# Reading Side-Chain Edits in a Minibinder Against Agmatinase

The target is agmatinase from Clostridia: MFTGPKVVTLLNFDDTLAKQEELRRFPHDLVDLRDLKGTRMYCAPEVLGEIATRLGKTKRGITLIGSGDFHYVSYLLLAAMTRPFTLILFDNHADLKQDHPHAPLSCASWVARALELPYLQKAIIIGTRGDEMRWVPPRHREKVLFLFFTGKAWLRQVLNNSTGTVYISIDKDVLCREDAVTNWEQGSMTLAELLLALREITQQKEVAAADVCGEAPLHPLDQLRPAGREAIRKNMRANVMILRTLLLAGSYKKAS

The starting design is a minibinder of 63 residues: SLEEVFDPIFQDLFDFARRNRMSEEQVREAFNSLFRNALSSYGGKSAAEIRAVLERLFEKHRR

This is the structural model for those sequences.
Amino acid sequence: MFTGPKVVTLLNFDDTLAKQEELRRFPHDLVDLRDLKGTRMYCAPEVLGEIATRLGKTKRGITLIGSGDFHYVSYLLLAAMTRPFTLILFDNHADLKQDHPHAPLSCASWVARALELPYLQKAIIIGTRGDEMRWVPPRHREKVLFLFFTGKAWLRQVLNNSTGTVYISIDKDVLCREDAVTNWEQGSMTLAELLLALREITQQKEVAAADVCGEAPLHPLDQLRPAGREAIRKNMRANVMILRTLLLAGSYKKAS
Amino acid sequence: SLEEVFDPIFQDLFDFARRNRMSEEQVREAFNSLFRNALSSYGGKSAAEIRAVLERLFEKHRR
Repeated sequence: MFTGPKVVTLLNFDDTLAKQEELRRFPHDLVDLRDLKGTRMYCAPEVLGEIATRLGKTKRGITLIGSGDFHYVSYLLLAAMTRPFTLILFDNHADLKQDHPHAPLSCASWVARALELPYLQKAIIIGTRGDEMRWVPPRHREKVLFLFFTGKAWLRQVLNNSTGTVYISIDKDVLCREDAVTNWEQGSMTLAELLLALREITQQKEVAAADVCGEAPLHPLDQLRPAGREAIRKNMRANVMILRTLLLAGSYKKAS
Repeated sequence: SLEEVFDPIFQDLFDFARRNRMSEEQVREAFNSLFRNALSSYGGKSAAEIRAVLERLFEKHRR
């Protein structure tokens, strides 16, 4: 069951969610971040602190981050957890690439930093290929499980290896291009497969919070072209379906 | 060193930018993030010294 605040927060770094009208009809808080410089892909500590300050003004249930370029915001959201939890991450990338001790926080490295958080007990990363364990510091290798979504066993492993409380992070670049359009290399998971997994997780686990990223940053003129409109439509449908599935009823936070 | 930390980061940035056809504006925004990180991490160096190194790395990998 989703047990966090039944609140949707939209982060606006670069207007990637602006034209998703069906998404914006959900009751939501909007956090405007467009005035912040130095946020794309990498984030300096003082800029991260400013993002955290603006996020501190909203309740944190389900957060739509926007483009995968800003996925490092999930680190801030995980850092706010106050009890033991498992990160369940759907992503075409493991986000574990921390090459140097002084490397900046990035959309490619935020999971490596999250492994140091005191309440993160396990990270289950779904959708990557290759040997991602090589990036995991030896002291954290027992905390990390990589799964790929073929067959039926992977979802059982997610459920069996998770703590009772989970945090779900979804990068839509895990999805095939028929179901989402992002500016990162995309995987082959269907939206239907993702939604089925989210239903099972919400039935079996306490989902304390969640986030969603993966968009196509658009030049202002892109919405005038068929490909731009199609990207908006696909991503809006995916975002709306994910929100509905996580909230299940969606209705007990609405006043009619 | 500053160069040793950031050289592979710039390589990864430009490899990604080419594969995904990032705009010049997007790439420069990422550079600005890296510059701010370096300012935060290398307080013993002047901003001019840091910029000189990072601009050199940017041009090295830009091709």

The site consists mostly of target loops. The binder's second helix lies along the target stretch from K37 to A44, which offers backbone groups for hydrogen bonding and the side chains of M41 and Y42 for packing. The first helix also meets these two residues and reaches the target's K97, P104, W184 and E185.

All structures and effects described here are a model's predictions, plausible but untested by experiment. Each variant is compared with the reference, the best design so far, which at first is the starting design.

## 1. S33H

S33H, in the second helix, is predicted to impair binding. The binder's S33 hydrogen bonds to the target backbone at G38, T39, R40 and Y42 while resting against G38 and Y42. With histidine, the binder cannot be placed with confidence. The ring is probably too large for a loop that fits closely around a hydroxyl, and serine stays.

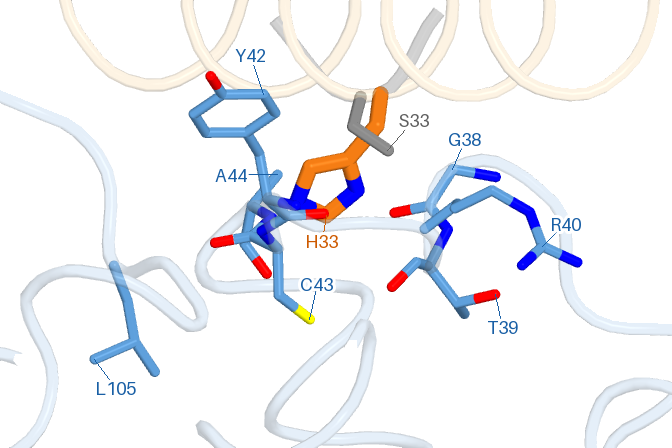
S33H laid onto the reference pose near target G38, T39, R40 and Y42, with the old side chain gray, the new one orange and target residues blue. These views use one predicted model apiece and draw its polar contacts as dashes; only those that persist from model to model count as bonds in the text.

## 2. L13V

Predicted affinity falls with L13V, in the first helix. The binder's L13 lies against target M41, whereas the valine variant has no reliable modelled position. Valine is shorter and less favorable in a helix, so either lost reach or a less stable helix could be responsible. The reference keeps leucine.

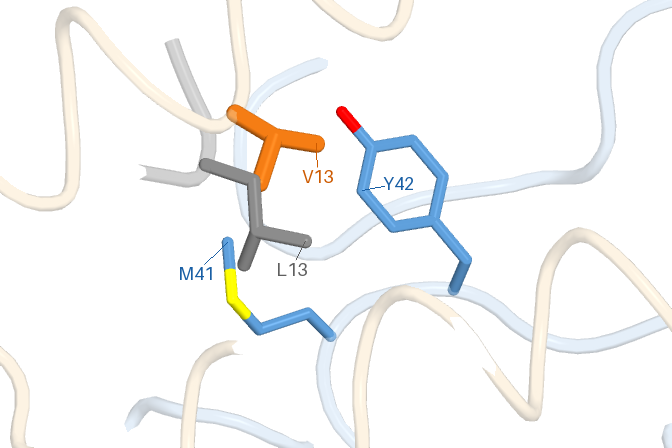
L13V beside target M41 and Y42.

## 3. L13M

L13M leaves predicted binding essentially unchanged. Methionine leans on target Y42 instead of M41. Elsewhere, binder M22 and E29 lose their packing against target M41 and R40 respectively, while binder D12 is no longer near the like charge of target D99. These shifts may offset one another, and the edit is not kept.

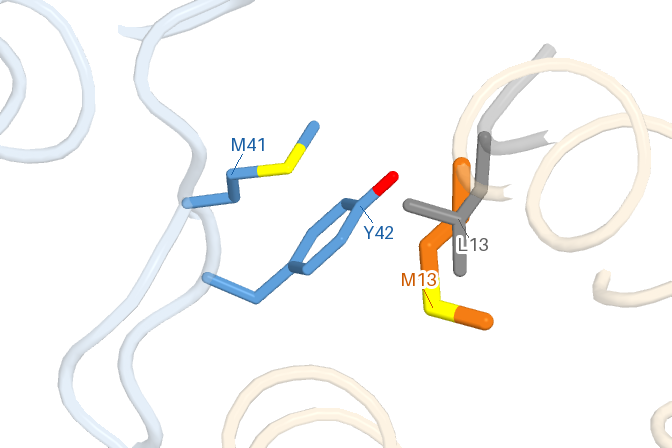
L13M with target M41 and Y42.

## 4. L34K

L34K, in the second helix, is predicted to diminish binding. The binder's L34 makes a nonpolar contact with target Y42, and with lysine the arrangement of the complex becomes uncertain. A charged group is costly to shield from water, which may make it a poor substitute here. Leucine remains.

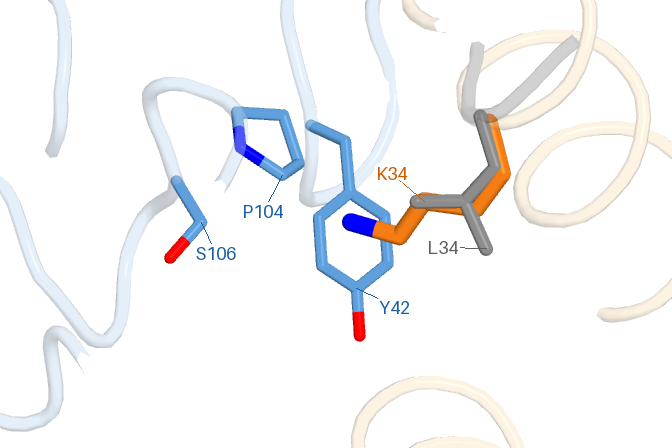
L34K laid onto the reference pose near target Y42, P104 and S106.

## 5. N20D

Predicted binding is about the same with N20D, at the end of the first helix. Aspartate preserves asparagine's contact with target W184 and adds a hydrogen bond to the backbone of target E185. Binder V5 also gains contact with target H102, and binder D12 no longer sits near target D99. These apparently helpful changes yield no net advantage, so N20 stays.

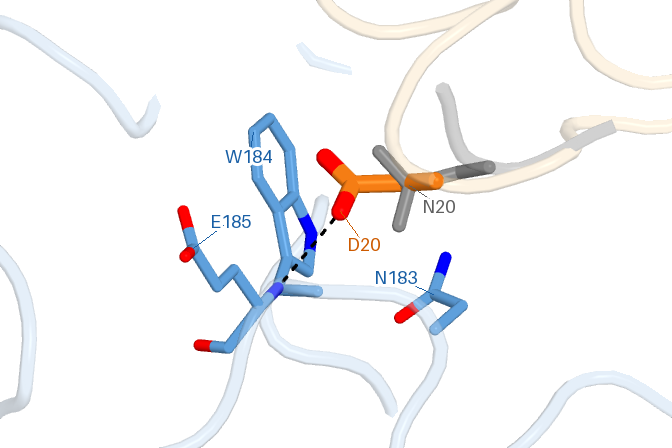
N20D beside target N183, W184 and E185.

## 6. N32E

N32E, in the second helix, is predicted to boost binding greatly. Asparagine only grazes target G38, and glutamate only grazes target K37 and G38, so direct contacts do not explain the gain. One possibility is longer-range attraction to the positive charges of target K37 and R40. Another is glutamate's greater tendency to form a helix. This variant becomes the reference.

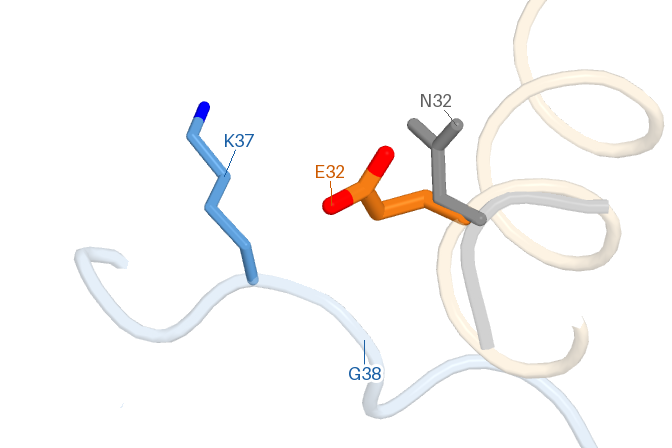
N32E near target K37 and G38.

## 7. L34Y

L34Y brings a large predicted loss. Where leucine fits against target Y42, tyrosine leaves the binder without a dependable placement. Pairing two aromatic rings can look attractive, but the space here probably cannot take a broad, rigid side chain. The edit is dropped.

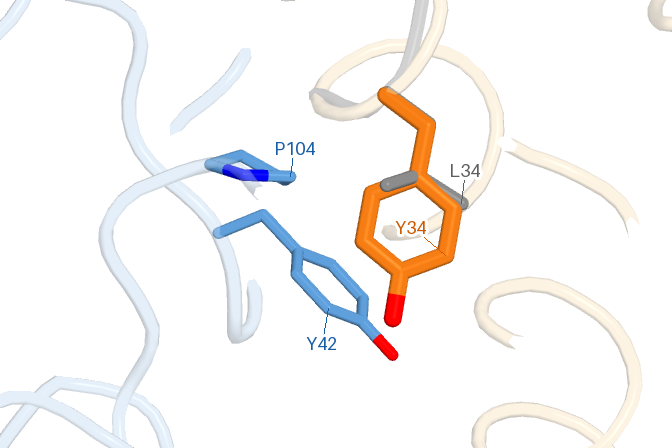
L34Y laid onto the reference pose beside target Y42 and P104.

## 8. L34M

With L34M, predicted binding is reduced. Methionine touches target Y42 as leucine does, and binder F6 even gains contact with target P104, so the contacts leave the loss unexplained. Leucine's branched shape may fit better, or the more flexible methionine may cost more to hold still. L34 is retained.

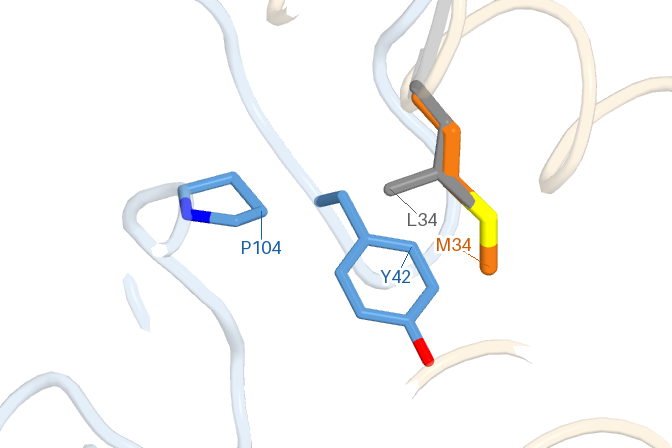
L34M with target Y42 and P104.

## 9. Q26R

Predicted affinity rises sharply with Q26R, early in the second helix. In the reference, glutamine just brushes target R40 and P217. Arginine settles against target R40 and N183, forms a salt bridge with D69 and hydrogen bonds to the backbone of N183. Its length and positive charge probably let it engage partners that glutamine cannot. The new reference carries both Q26R and N32E.

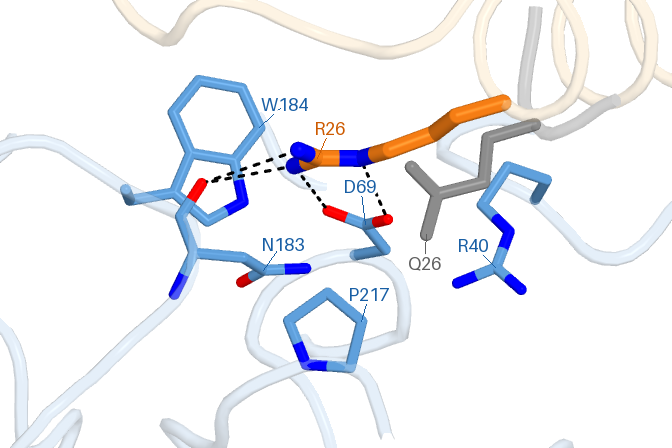
Q26R among target R40, D69, N183 and P217.

## 10. S33D

S33D is predicted to impair binding severely. Serine hydrogen bonds to the target backbone between G38 and Y42, but aspartate gives no trustworthy model of the complex. A charged aspartate cannot donate a hydrogen bond from its side chain and may repel backbone carbonyls. Together with S33H, this suggests that the loop needs a small donor, and S33 stays.

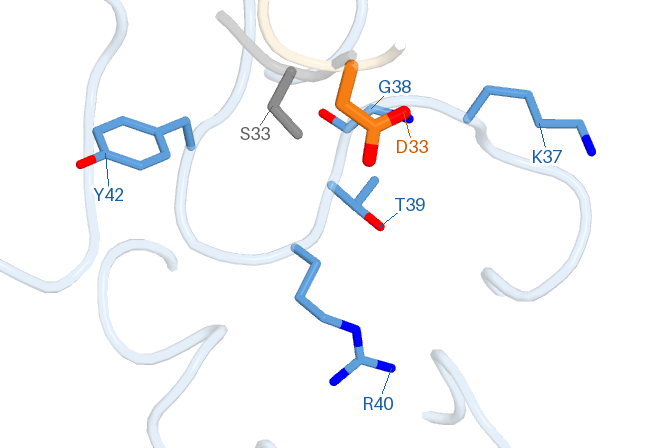
S33D beside target G38, T39, R40 and Y42.

## 11. N37V

N37V, further along the second helix, is predicted to improve binding. Both side chains contact target A44 and P104, and these nonpolar partners plausibly suit valine better than a polar amide. The gain comes even though binder V5 loses contact with target H100, and binder R26 with target R40. V37 joins R26 and E32 in the reference.

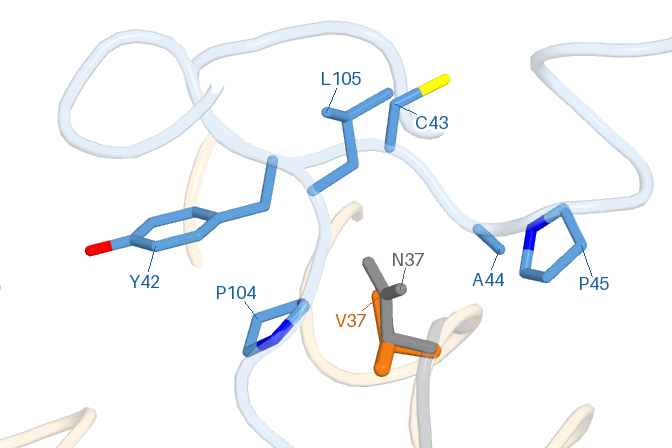
N37V near target C43, A44, P45 and P104.

## 12. R19F

R19F, late in the first helix, makes no appreciable difference to predicted binding. Binder R19 forms a salt bridge with target E185 in the starting design, but in the current reference it simply rests against that residue. Phenylalanine does the same, which suggests that the positive charge contributes little. The reference keeps R19.

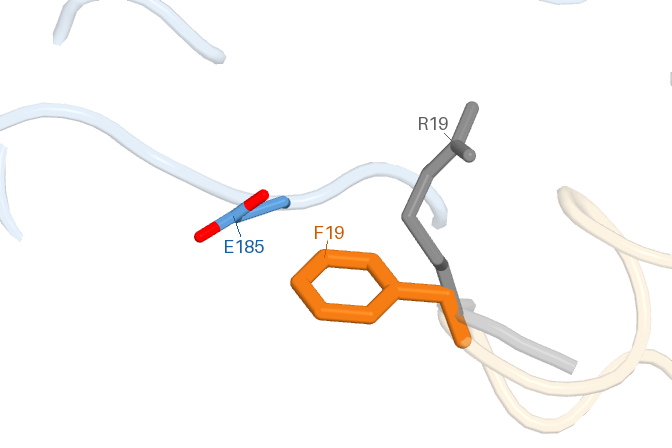
R19F beside target E185.

## 13. R26Q

Predicted affinity falls with R26Q, which restores the starting residue. Glutamine touches target R40 but gives up arginine's salt bridge to D69, along with its packing and backbone hydrogen bond at N183. Binder R19 also loses contact with target E185. The reversal supports the idea that arginine's polar contacts matter, and R26 is kept.

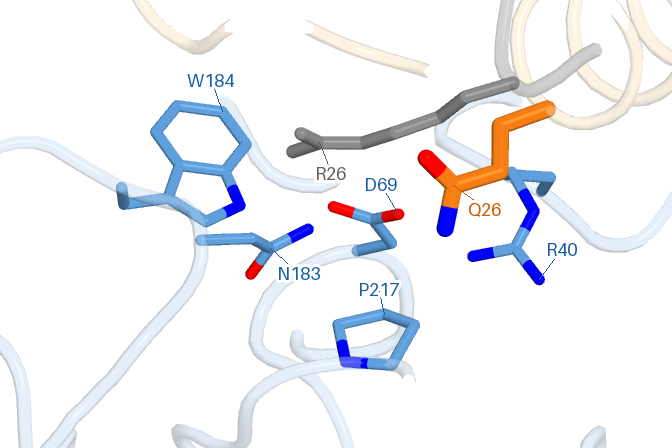
R26Q among target R40, D69 and N183.

## 14. R19Y

Predicted binding holds roughly steady with R19Y. Tyrosine lies against target E185, as arginine does, and its hydroxyl adds no hydrogen bond to the target. Since phenylalanine behaves similarly, this position seems to accept large side chains of quite different chemistry. The edit is not carried forward.

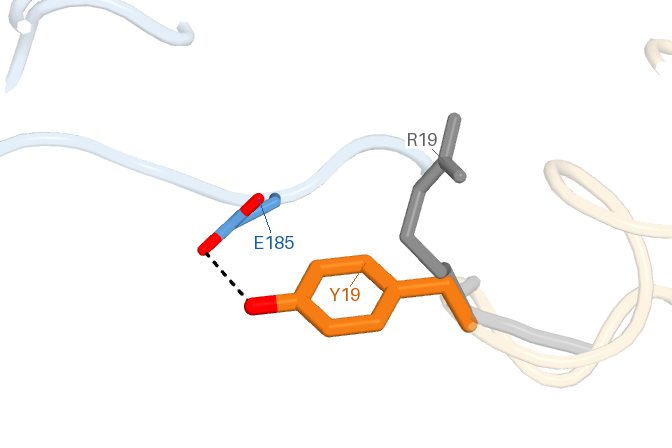
R19Y with target E185.

## 15. L34W

L34W is predicted to diminish binding greatly. Replacing the leucine that meets target Y42 with tryptophan leaves the binder's position unresolved. As with tyrosine, the likely cause is a ring system too bulky to let the second helix sit close to the target. Leucine stays.

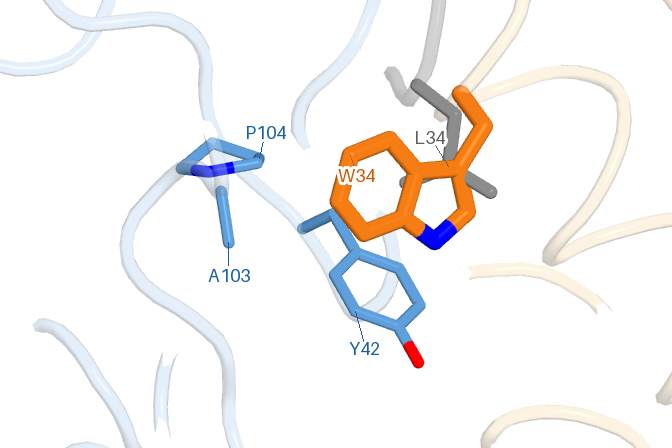
L34W laid onto the reference pose near target Y42, A103 and P104.

## 16. F16S

F16S, in the first helix, leaves predicted affinity about level. Phenylalanine spans target M41, A108 and W184, while serine touches only W184. The contacts do not explain why removing so much nonpolar surface costs so little, a reminder that a well-connected residue need not be essential. With no gain from the edit, F16 remains.

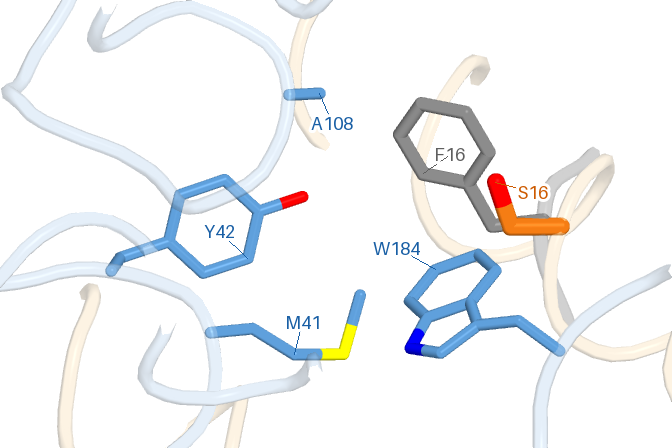
F16S among target M41, A108 and W184.

## 17. L13K

Predicted affinity falls steeply with L13K. Leucine's packing against target M41 gives way to a glancing contact between lysine and target Y42. Binder F16 also loses target A108 and binder N20 loses target W184, although binder R26 regains target R40. A charge in this nonpolar patch probably unsettles the first helix's fit, and the edit is rejected.

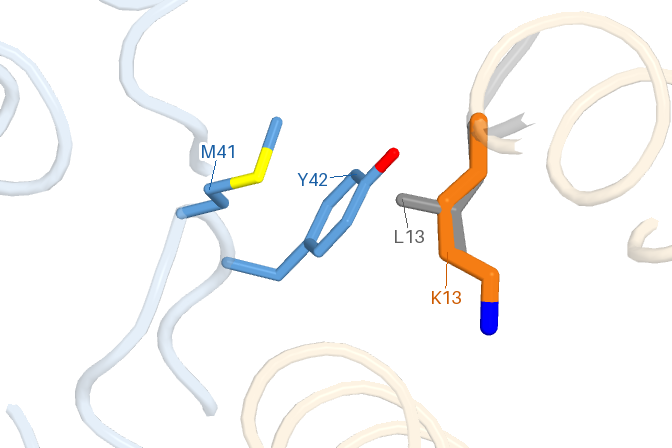
L13K beside target M41 and Y42.

## What this target wants from a binder

The best design carries Q26R, N32E and N37V: SLEEVFDPIFQDLFDFARRNRMSEERVREAFESLFRVALSSYGGKSAAEIRAVLERLFEKHRR

Its predicted binding is greatly improved over the start, and its interface is modelled with confidence.

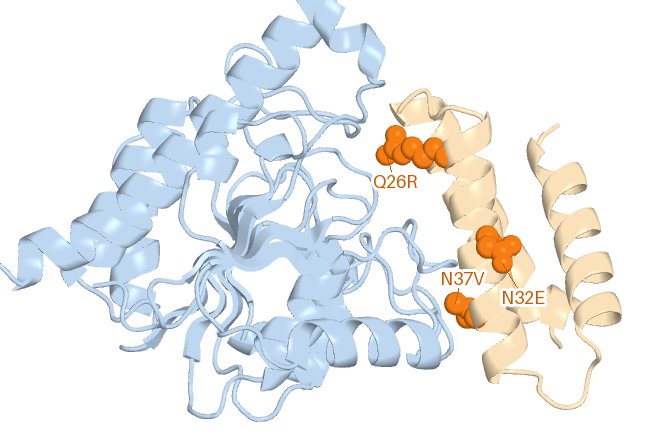
The final complex, with the target pale blue, the binder pale orange and the side chains changed by Q26R, N32E and N37V as orange spheres.

The predictions favor a close fit around target M41 and Y42. Binder position 33 is best served by serine, whose small hydroxyl bonds to the target backbone. Position 34 favors leucine, with even methionine falling short. Position 13 appears to need a nonpolar side chain with enough reach, either leucine or methionine.

Around this core, the predictions favor arginine at binder position 26 to reach target D69 and N183, and nonpolar valine at position 37 against target A44 and P104. Glutamate at position 32 is strongly favored, though the reason is uncertain. Binder positions 16, 19 and 20 tolerate the edits tried without benefiting from them.

The choices to avoid, by these predictions, are histidine or aspartate at position 33, large aromatic rings at 34, the shorter valine at 13, and a lysine's charge at either 13 or 34.